The starting design is a helical minibinder of 80 residues, modelled against a largely helical surface of a VapC family toxin from a type II toxin-antitoxin system of Sphingomonadales.

Target sequence: MSRVFDASAVLALLNNEKGAGKAASLIAGSSLSAVKAIEVQQKLIDVGMEAVAAETMLASLGLHITPFDAQQASIAASLRPIARQHRLSLADCACIALSRALQLPALSGDQAWKQISKEAGFTFDNVRR

Starting design: MKEERLKQLLRFYRAQMLVHRDYFNEAFGLDLTIKDIENLSDEEIERYGREFAAAPEDDFEELAEAKEFYREEMKELENE

Co-folded model of the target and the binder:
């Protein structure tokens, strides 16, 4: 039911991509790492949206934007070997760290996350299926 | 510039309809499914958005911020 959203899942909803309906059905009461909120807003700004508009659009979706704290930083840092091997960004590691901290599946459109989920200690949920 | 900004606003409103489908169906007397909303034309989304912005705020308390945002952006687009 509740998920930790990856940026790709939020953007699937906002851009009406494959998986938009699944994302919409899961988004209420779900969480988004504050670090991933950066990525979402920056992608909206990249396509011409004003910064305040991008912030408002994200805030209107009912996600809980969760502050990044020291516990999450320790979890994210522990992912370094996996992140090097699989080219995970710092923001990806923050998302996975939140998924682990809350013990909630990570909802993402990035298929590479399926392959690493067991090793990285989180449950992957594919937004596009 | 104006056309691209309108398209972004319509994407925003479609996302609102998807997330809050039950409220929009009740407000407009409709029975749109998620699939229906995914397939609405830009013209239909714009029409629903204008009606949403015009509705009394008390009817959509949970969506008050989105309503205010949509209203202000459409007003700016119309005034150039």
């Amino acid at each position: 039911m509740s998920r930790v959203f990856d940026a790709s899942a939020v953007l699937a909803l906002l851009n009406n991509e494959k998986g938009a309906g699944k994302a919409a059905s899961l988004i209420a009461g779900s969480s988004l790492s504050a670090v991933k909120a950066i990525e979402v807003q920056q992608k909206l700004i990249d396509v011409g949206m004003e910064a305040v508009a991008a912030e408002t659009m994200l805030a209107s979706l009912g996600l809980h934007i969760t502050p990044f704290d020291a516990q999450q930083a320790s979890i994210a840092a522990s992912l370094r070997p996996i992140a090097r091997q699989h080219r995970l960004s710092l923001a990806d590691c923050a998302c996975i760290a939140l998924s682990r901290a809350l013990q909630l599946p990570a909802l993402s459109g990035d298929q590479a996350w399926k392959q690493i989920s067991k090793e990285a200690g989180f449950t992957f949920d594919n937004v596009r299926r | 510039m104006k056309e691209e900004r309108l398209k972004q606003l319509l994407r925003f409103y479609r996302a609102q309809m998807l997330v809050h489908r039950d409220y929009f169906n009740e407000a407009f007397g409709l029975d749109l499914t998620i699939k229906d909303i995914e397939n609405l034309s830009d013209e239909e989304i714009e029409r629903y958005g204008r009606e949403f912005a015009a509705a009394p705020e008390d009817d959509f308390e949970e969506l008050a911020e989105a309503k205010e945002f949509y209203r202000e952006e459409m007003k700016e687009l119309e005034n150039e």

Helix 1 of the binder supplies most of the interface, laying F12, A15, L18 and V19 across a hydrophobic patch formed by target L13, L14, A24, I27 and M57. Binder Q8, Q16 and E38 add hydrogen bonds, while F69 in helix 5 rests against target A53 and T56. All structures and changes in binding described here come from computation rather than measurement. Each variant is built on the best design so far and compared with it, and residues belong to the binder unless assigned to the target.

Q8T+E38Y replaces two hydrogen-bonding residues: Q8 bonds to the backbone of target V47, and E38, in helix 3, to target N16 and G21. The variant ranks far worse and cannot be placed reliably on the target. Lost polar anchoring may be responsible, but the two replacements cannot be separated.

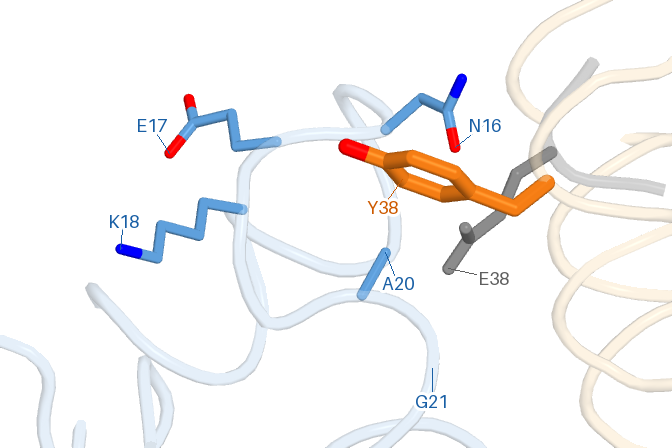
E38Y near target N16, E17 and G21, with the old side chain gray, the new one orange and target residues blue. These views use one predicted model apiece and draw its polar contacts as dashes; a bond that most other predictions lack is treated as absent in the text.

L18M exchanges a helix 1 leucine that lies against target L13. It is predicted to boost binding and is carried forward. Methionine meets target A24 instead, suggesting that an unbranched, flexible chain suits this spot. Elsewhere, R11 gains contact with target N15 and N16, and F12 with target L14, although Q8 and E38 each give up a hydrogen bond.

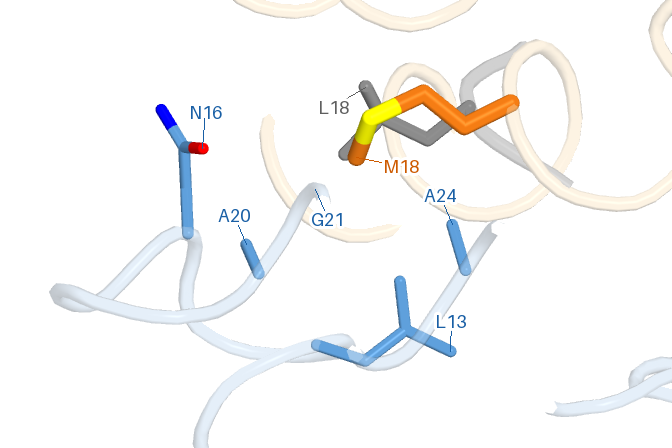
L18M among target L13, A20 and A24.

Q16T+E73A alters the helix 1 glutamine bonded to target S60 and a helix 5 glutamate with no lasting contact. The ranking hardly moves, and neither is kept. The shorter threonine loses the bond, which seems dispensable here, perhaps offset by a new contact between E62 and target G62.

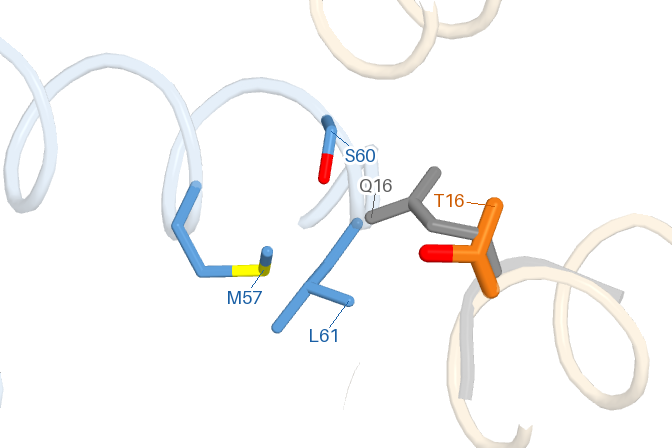
Q16T beside target M57, S60 and L61.

In F12H+E38R, the outgoing phenylalanine sits among target L14, L44, M49 and M57, and the glutamate bonds to the backbone of target G21. The pair ranks worse, even though R38 forms hydrogen bonds with target N16 and E17. H12 loses target L44, and its smaller, polar ring may suit this greasy pocket poorly.

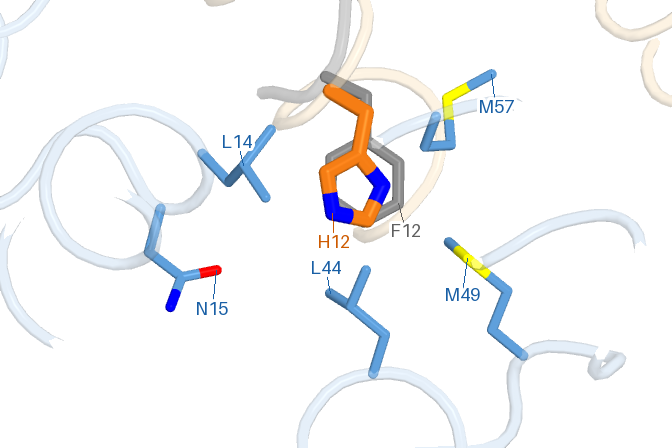
F12H among target L14, L44, M49 and M57.

A15I+A66M enlarges two alanines, A15 lying against target L13 and L14, and A66 in helix 5 grazing target T56 and S60. Predicted binding diminishes sharply, and no dependable arrangement emerges. Crowding at the close-fitting position 15 is plausible, though the methionine could also contribute.

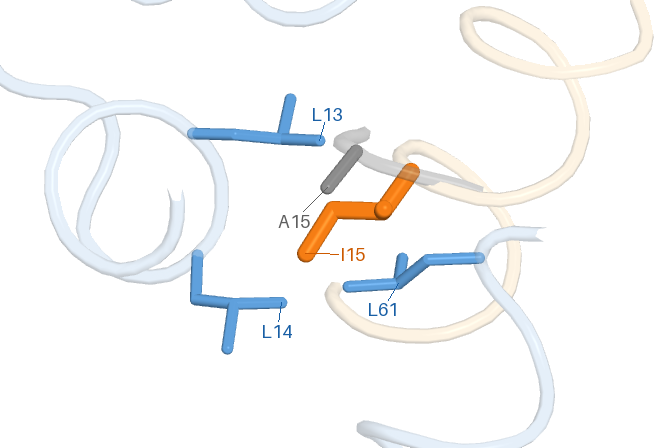
A15I next to target L13, L14 and L61.

F12V changes only the ring that contacts target L14, L44, M49 and M57. This variant ranks far worse. The binder sits differently, with valine touching target L61, which suggests that a large side chain in the pocket holds the original orientation.

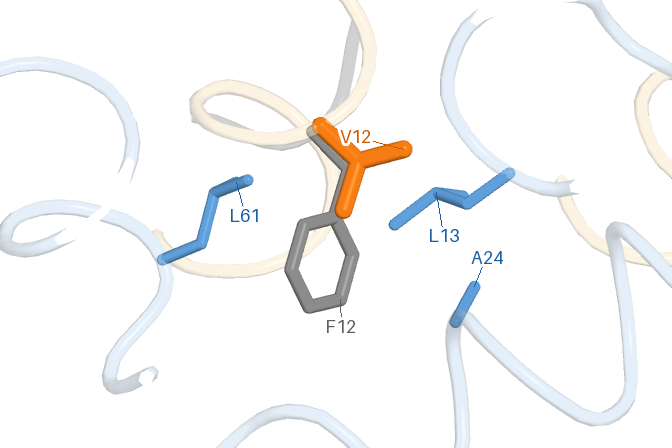
F12V with target L13, A24 and L61, the old binder overlaid on the new pose.

F12H+Q16M replaces the same pocket ring together with the glutamine bonded to target S60. The combination is predicted to diminish binding. H12 bonds to target S60 but retains only target M57 from the pocket, while M16 leans on the serine without bonding. Reduced hydrophobic burial is a likely cost.

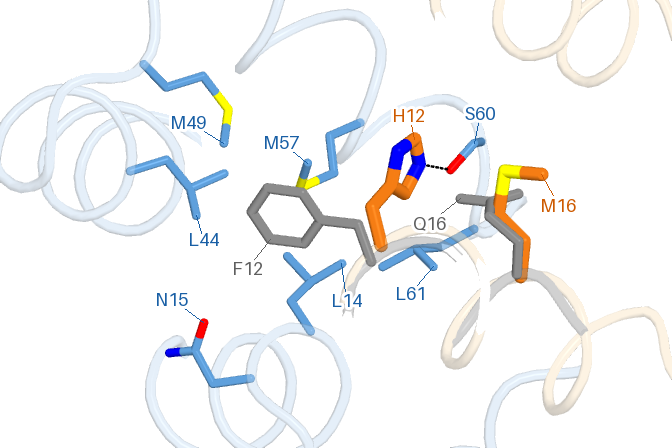
F12H+Q16M with target L14, M49, M57 and S60.

F12Y+A66V adds a hydroxyl to the pocket ring and enlarges the alanine that skims target T56 and S60. It ranks better, and both replacements are retained. Y12 touches target M57 and bonds to target S60, V66 only brushes that serine, and the binder's M1 and R5 reach target G48. Histidine makes the same contacts in the preceding variant, so the larger ring may matter more than the hydrogen bond, though valine's share is unknown.

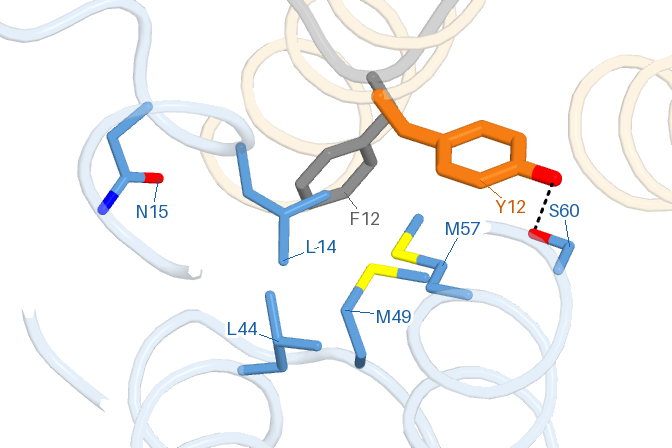
F12Y with target L14, L44, M49, M57 and S60.

Q16W+F69K replaces the glutamine bonded to target S60 and the ring covering target A53, T56 and M57. A large loss of binding is predicted. The binder shifts, W16 makes only glancing contact, and K69 finds no stable partner. A charged lysine is probably a poor cover for this mostly nonpolar surface, and tryptophan may be hard to accommodate.

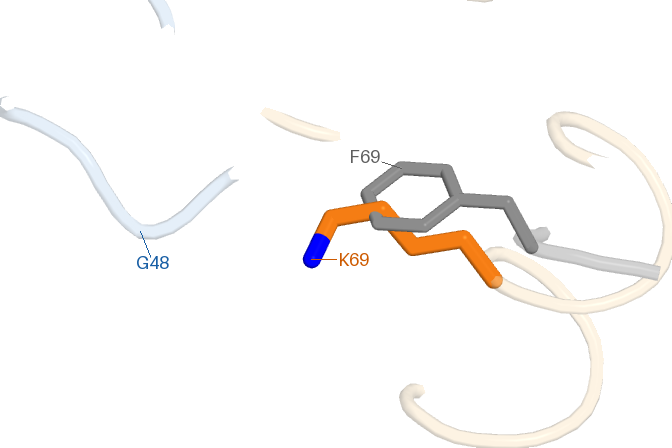
F69K near target G48, the old binder overlaid on the new pose.

R21P+F69Y changes a helix 2 arginine with no persistent target contact and, again, the ring on target A53, T56 and M57. This ranks better and becomes the best design so far. In a shifted pose, Y69 meets target M49, A53 and M57, and Y12 settles among target L14, L44 and M49, while the binder's M1 and R5 disengage. Better seating of both rings may explain the gain, whichever replacement causes it.

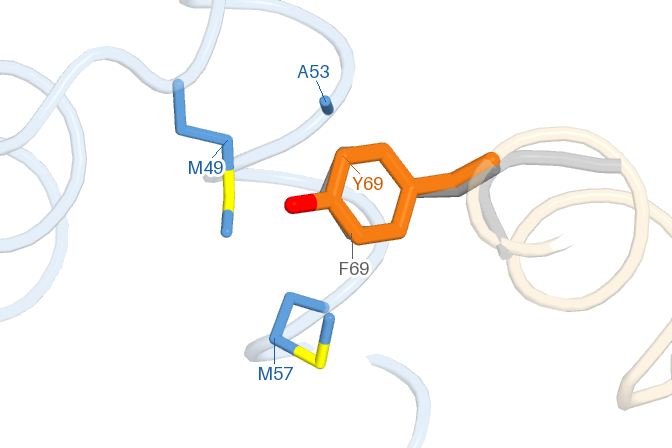
F69Y with target M49, A53 and M57, the old binder overlaid on the new pose.

M74F+K75E alters two helix 5 residues that do not consistently touch the target. The variant ranks far worse and adopts another pose. Neither new residue engages the target, so direct contacts leave the result unexplained.

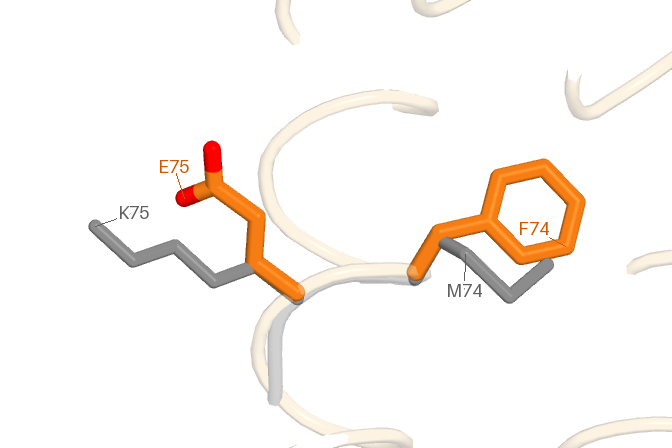
M74F+K75E, the old binder overlaid on the new pose, with no target residue near enough to draw.

Y12L+E38K removes the ring lodged among target L14, L44, M49 and M57 and the glutamate bonded to target G21. Binding is predicted to diminish greatly. L12 falls short of target L44, and K38 trades the glutamate's bond for one from its own backbone to target N16. An underfilled pocket and a lost anchor could both contribute.

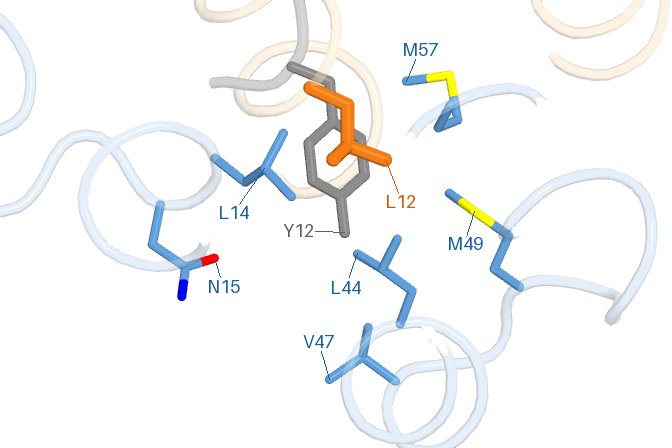
Y12L among target L14, L44, M49 and M57.

E62D+E65D shortens a loop glutamate without a regular partner and a helix 5 glutamate that grazes target T56. The ranking is essentially unchanged, and the pair is set aside. Both aspartates preserve the charge and remain peripheral.

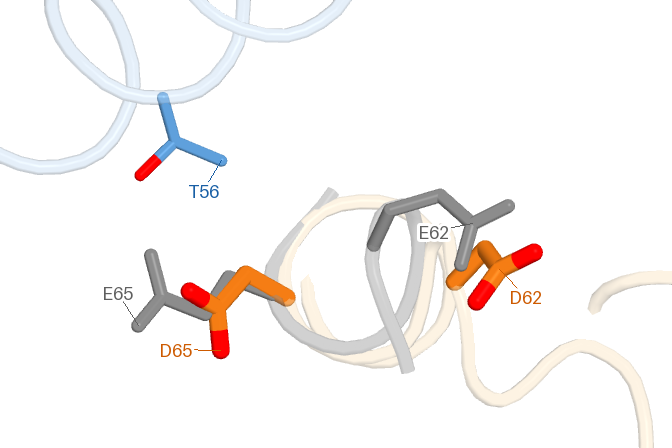
E62D+E65D with target T56.

E65D alone isolates the position that skims target T56. It too ranks about level and is not kept. Aspartate makes the same faint contact, so chain length seems unimportant here.

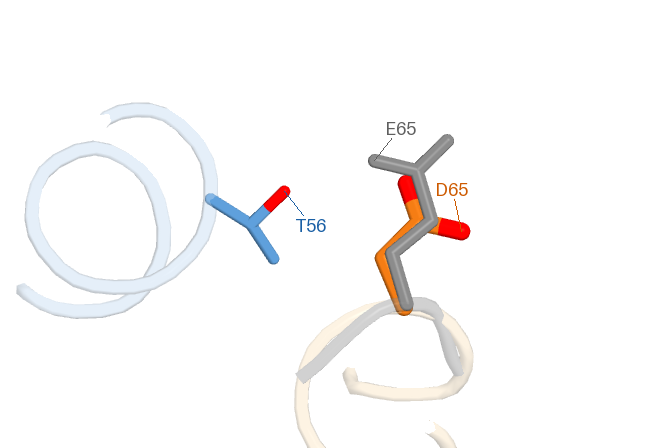
E65D beside target T56.

R11F+Q16I makes two helix 1 residues hydrophobic, the arginine resting on target N15 and the glutamine bonded to target S60. The result ranks far worse. F11 contacts target N15 and N16, while I16 scarcely reaches target S60 and L61. Covering polar groups without offering hydrogen bonds may be costly; given the tolerated Q16T variant, the lost serine bond alone seems an insufficient explanation.

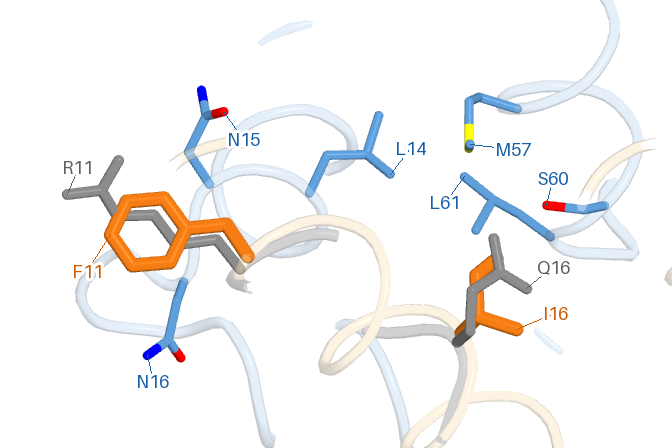
R11F+Q16I with target N15, N16, S60 and L61.

E76K reverses the charge of a helix 5 residue away from the interface. Predicted binding stays much the same, and the glutamate remains. Lysine likewise finds no partner, which probably accounts for the indifference.

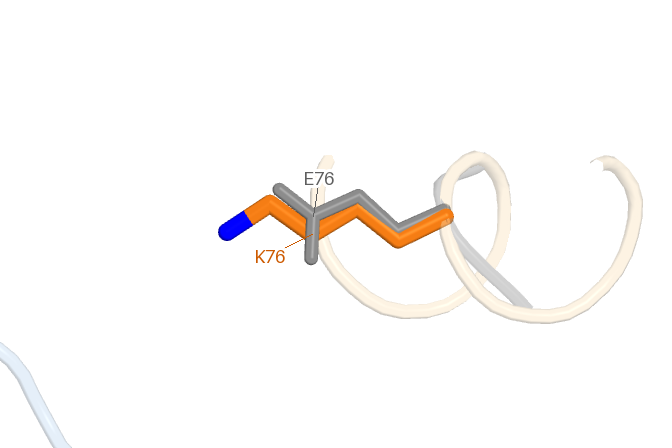
E76K, with no target residue near enough to draw.

E62D+Y70F shortens the unengaged loop glutamate and removes the hydroxyl from a helix 5 tyrosine that lightly touches target M57. It is predicted to boost binding, and both replacements are adopted. F70 now rests fully against that methionine, while D62 stays free. Since E62D appears earlier in a neutral pair, the more hydrophobic ring is the likelier cause.

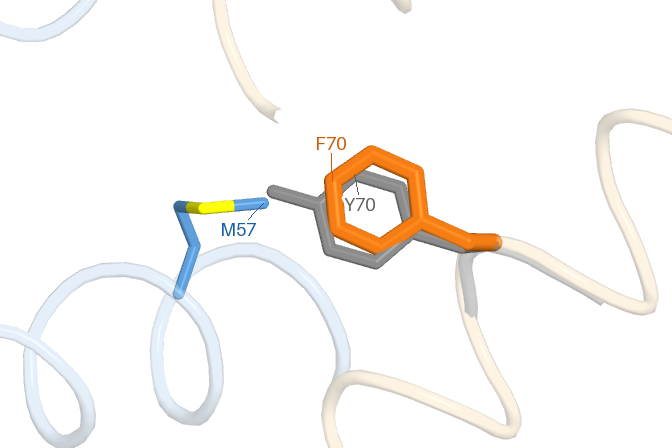
Y70F beside target M57.

A54G+E65D combines a change at a noncontacting helix 4 alanine with one at the glutamate skimming target T56. No appreciable difference in rank follows, and neither is retained. Contacts at both positions stay as they were, consistent with minor roles.

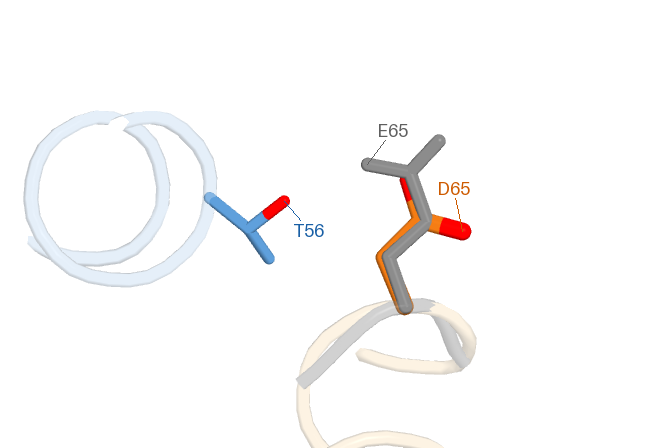
E65D next to target T56.

R11K+F70L replaces the arginine lying along target N15 and N16 and the ring on target M57. The variant ranks worse and is discarded. K11 keeps only target N15, and L70 hardly reaches the methionine, so both smaller side chains probably cover too little surface.

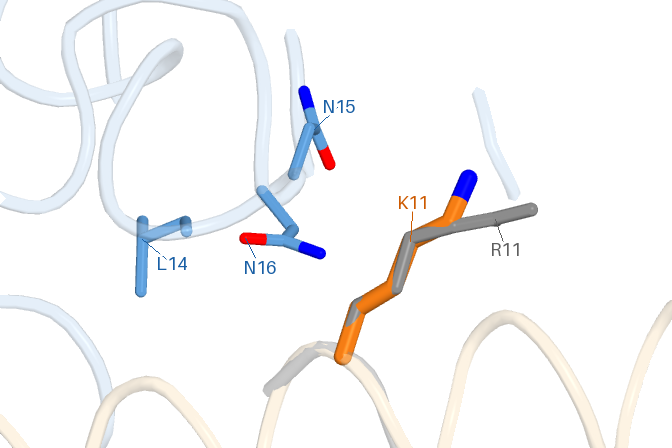
R11K with target L14, N15 and N16.

The best design overall carries F12Y+L18M+R21P+E62D+A66V+F69Y+Y70F. It ranks far better than the starting design, and its interface is predicted with confidence.

Final design: MKEERLKQLLRYYRAQMMVHPDYFNEAFGLDLTIKDIENLSDEEIERYGREFAAAPEDDFEDLAEVKEYFREEMKELENE

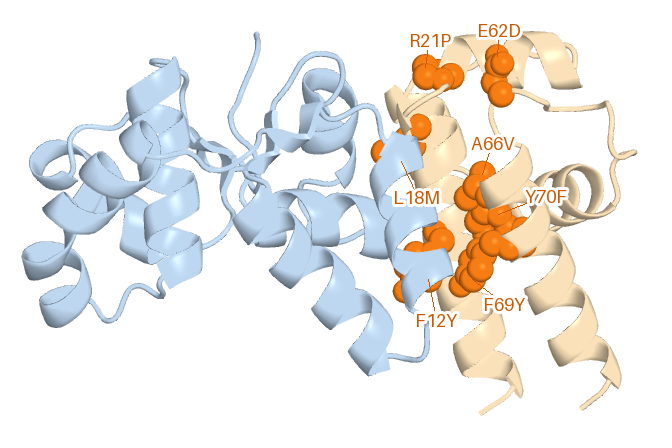
The final complex, with the target pale blue, the binder pale orange and side chains that differ from the start as orange spheres.

The predictions favor a binder that surrounds target M57 with aromatic rings. Position 12 is best served by tyrosine or phenylalanine, large enough to reach target L14, L44 and M49 as well. Tyrosine at 69 covers target M49 and A53, and phenylalanine at 70 completes the cluster. Along helix 1, the favored design has a small alanine at 15, a flexible methionine at 18 and valine at 19, with I34 extending the nonpolar contact to target A24. Polar residues line the edge: Q8 and R11 at target N15, Q16 and H20 at target S60, and E38 at the backbone of target G21.

The clearest thing to avoid is a small side chain at 12. Paired replacements also argue, less directly, against histidine or leucine there, bulk at 15, lysine at 69, leucine at 70, large hydrophobic residues at 11 and 16, and giving up E38. Positions 54, 62, 65, 73 and 76 appear tolerant, but M74F+K75E shows that residues outside the interface can still govern predicted binding.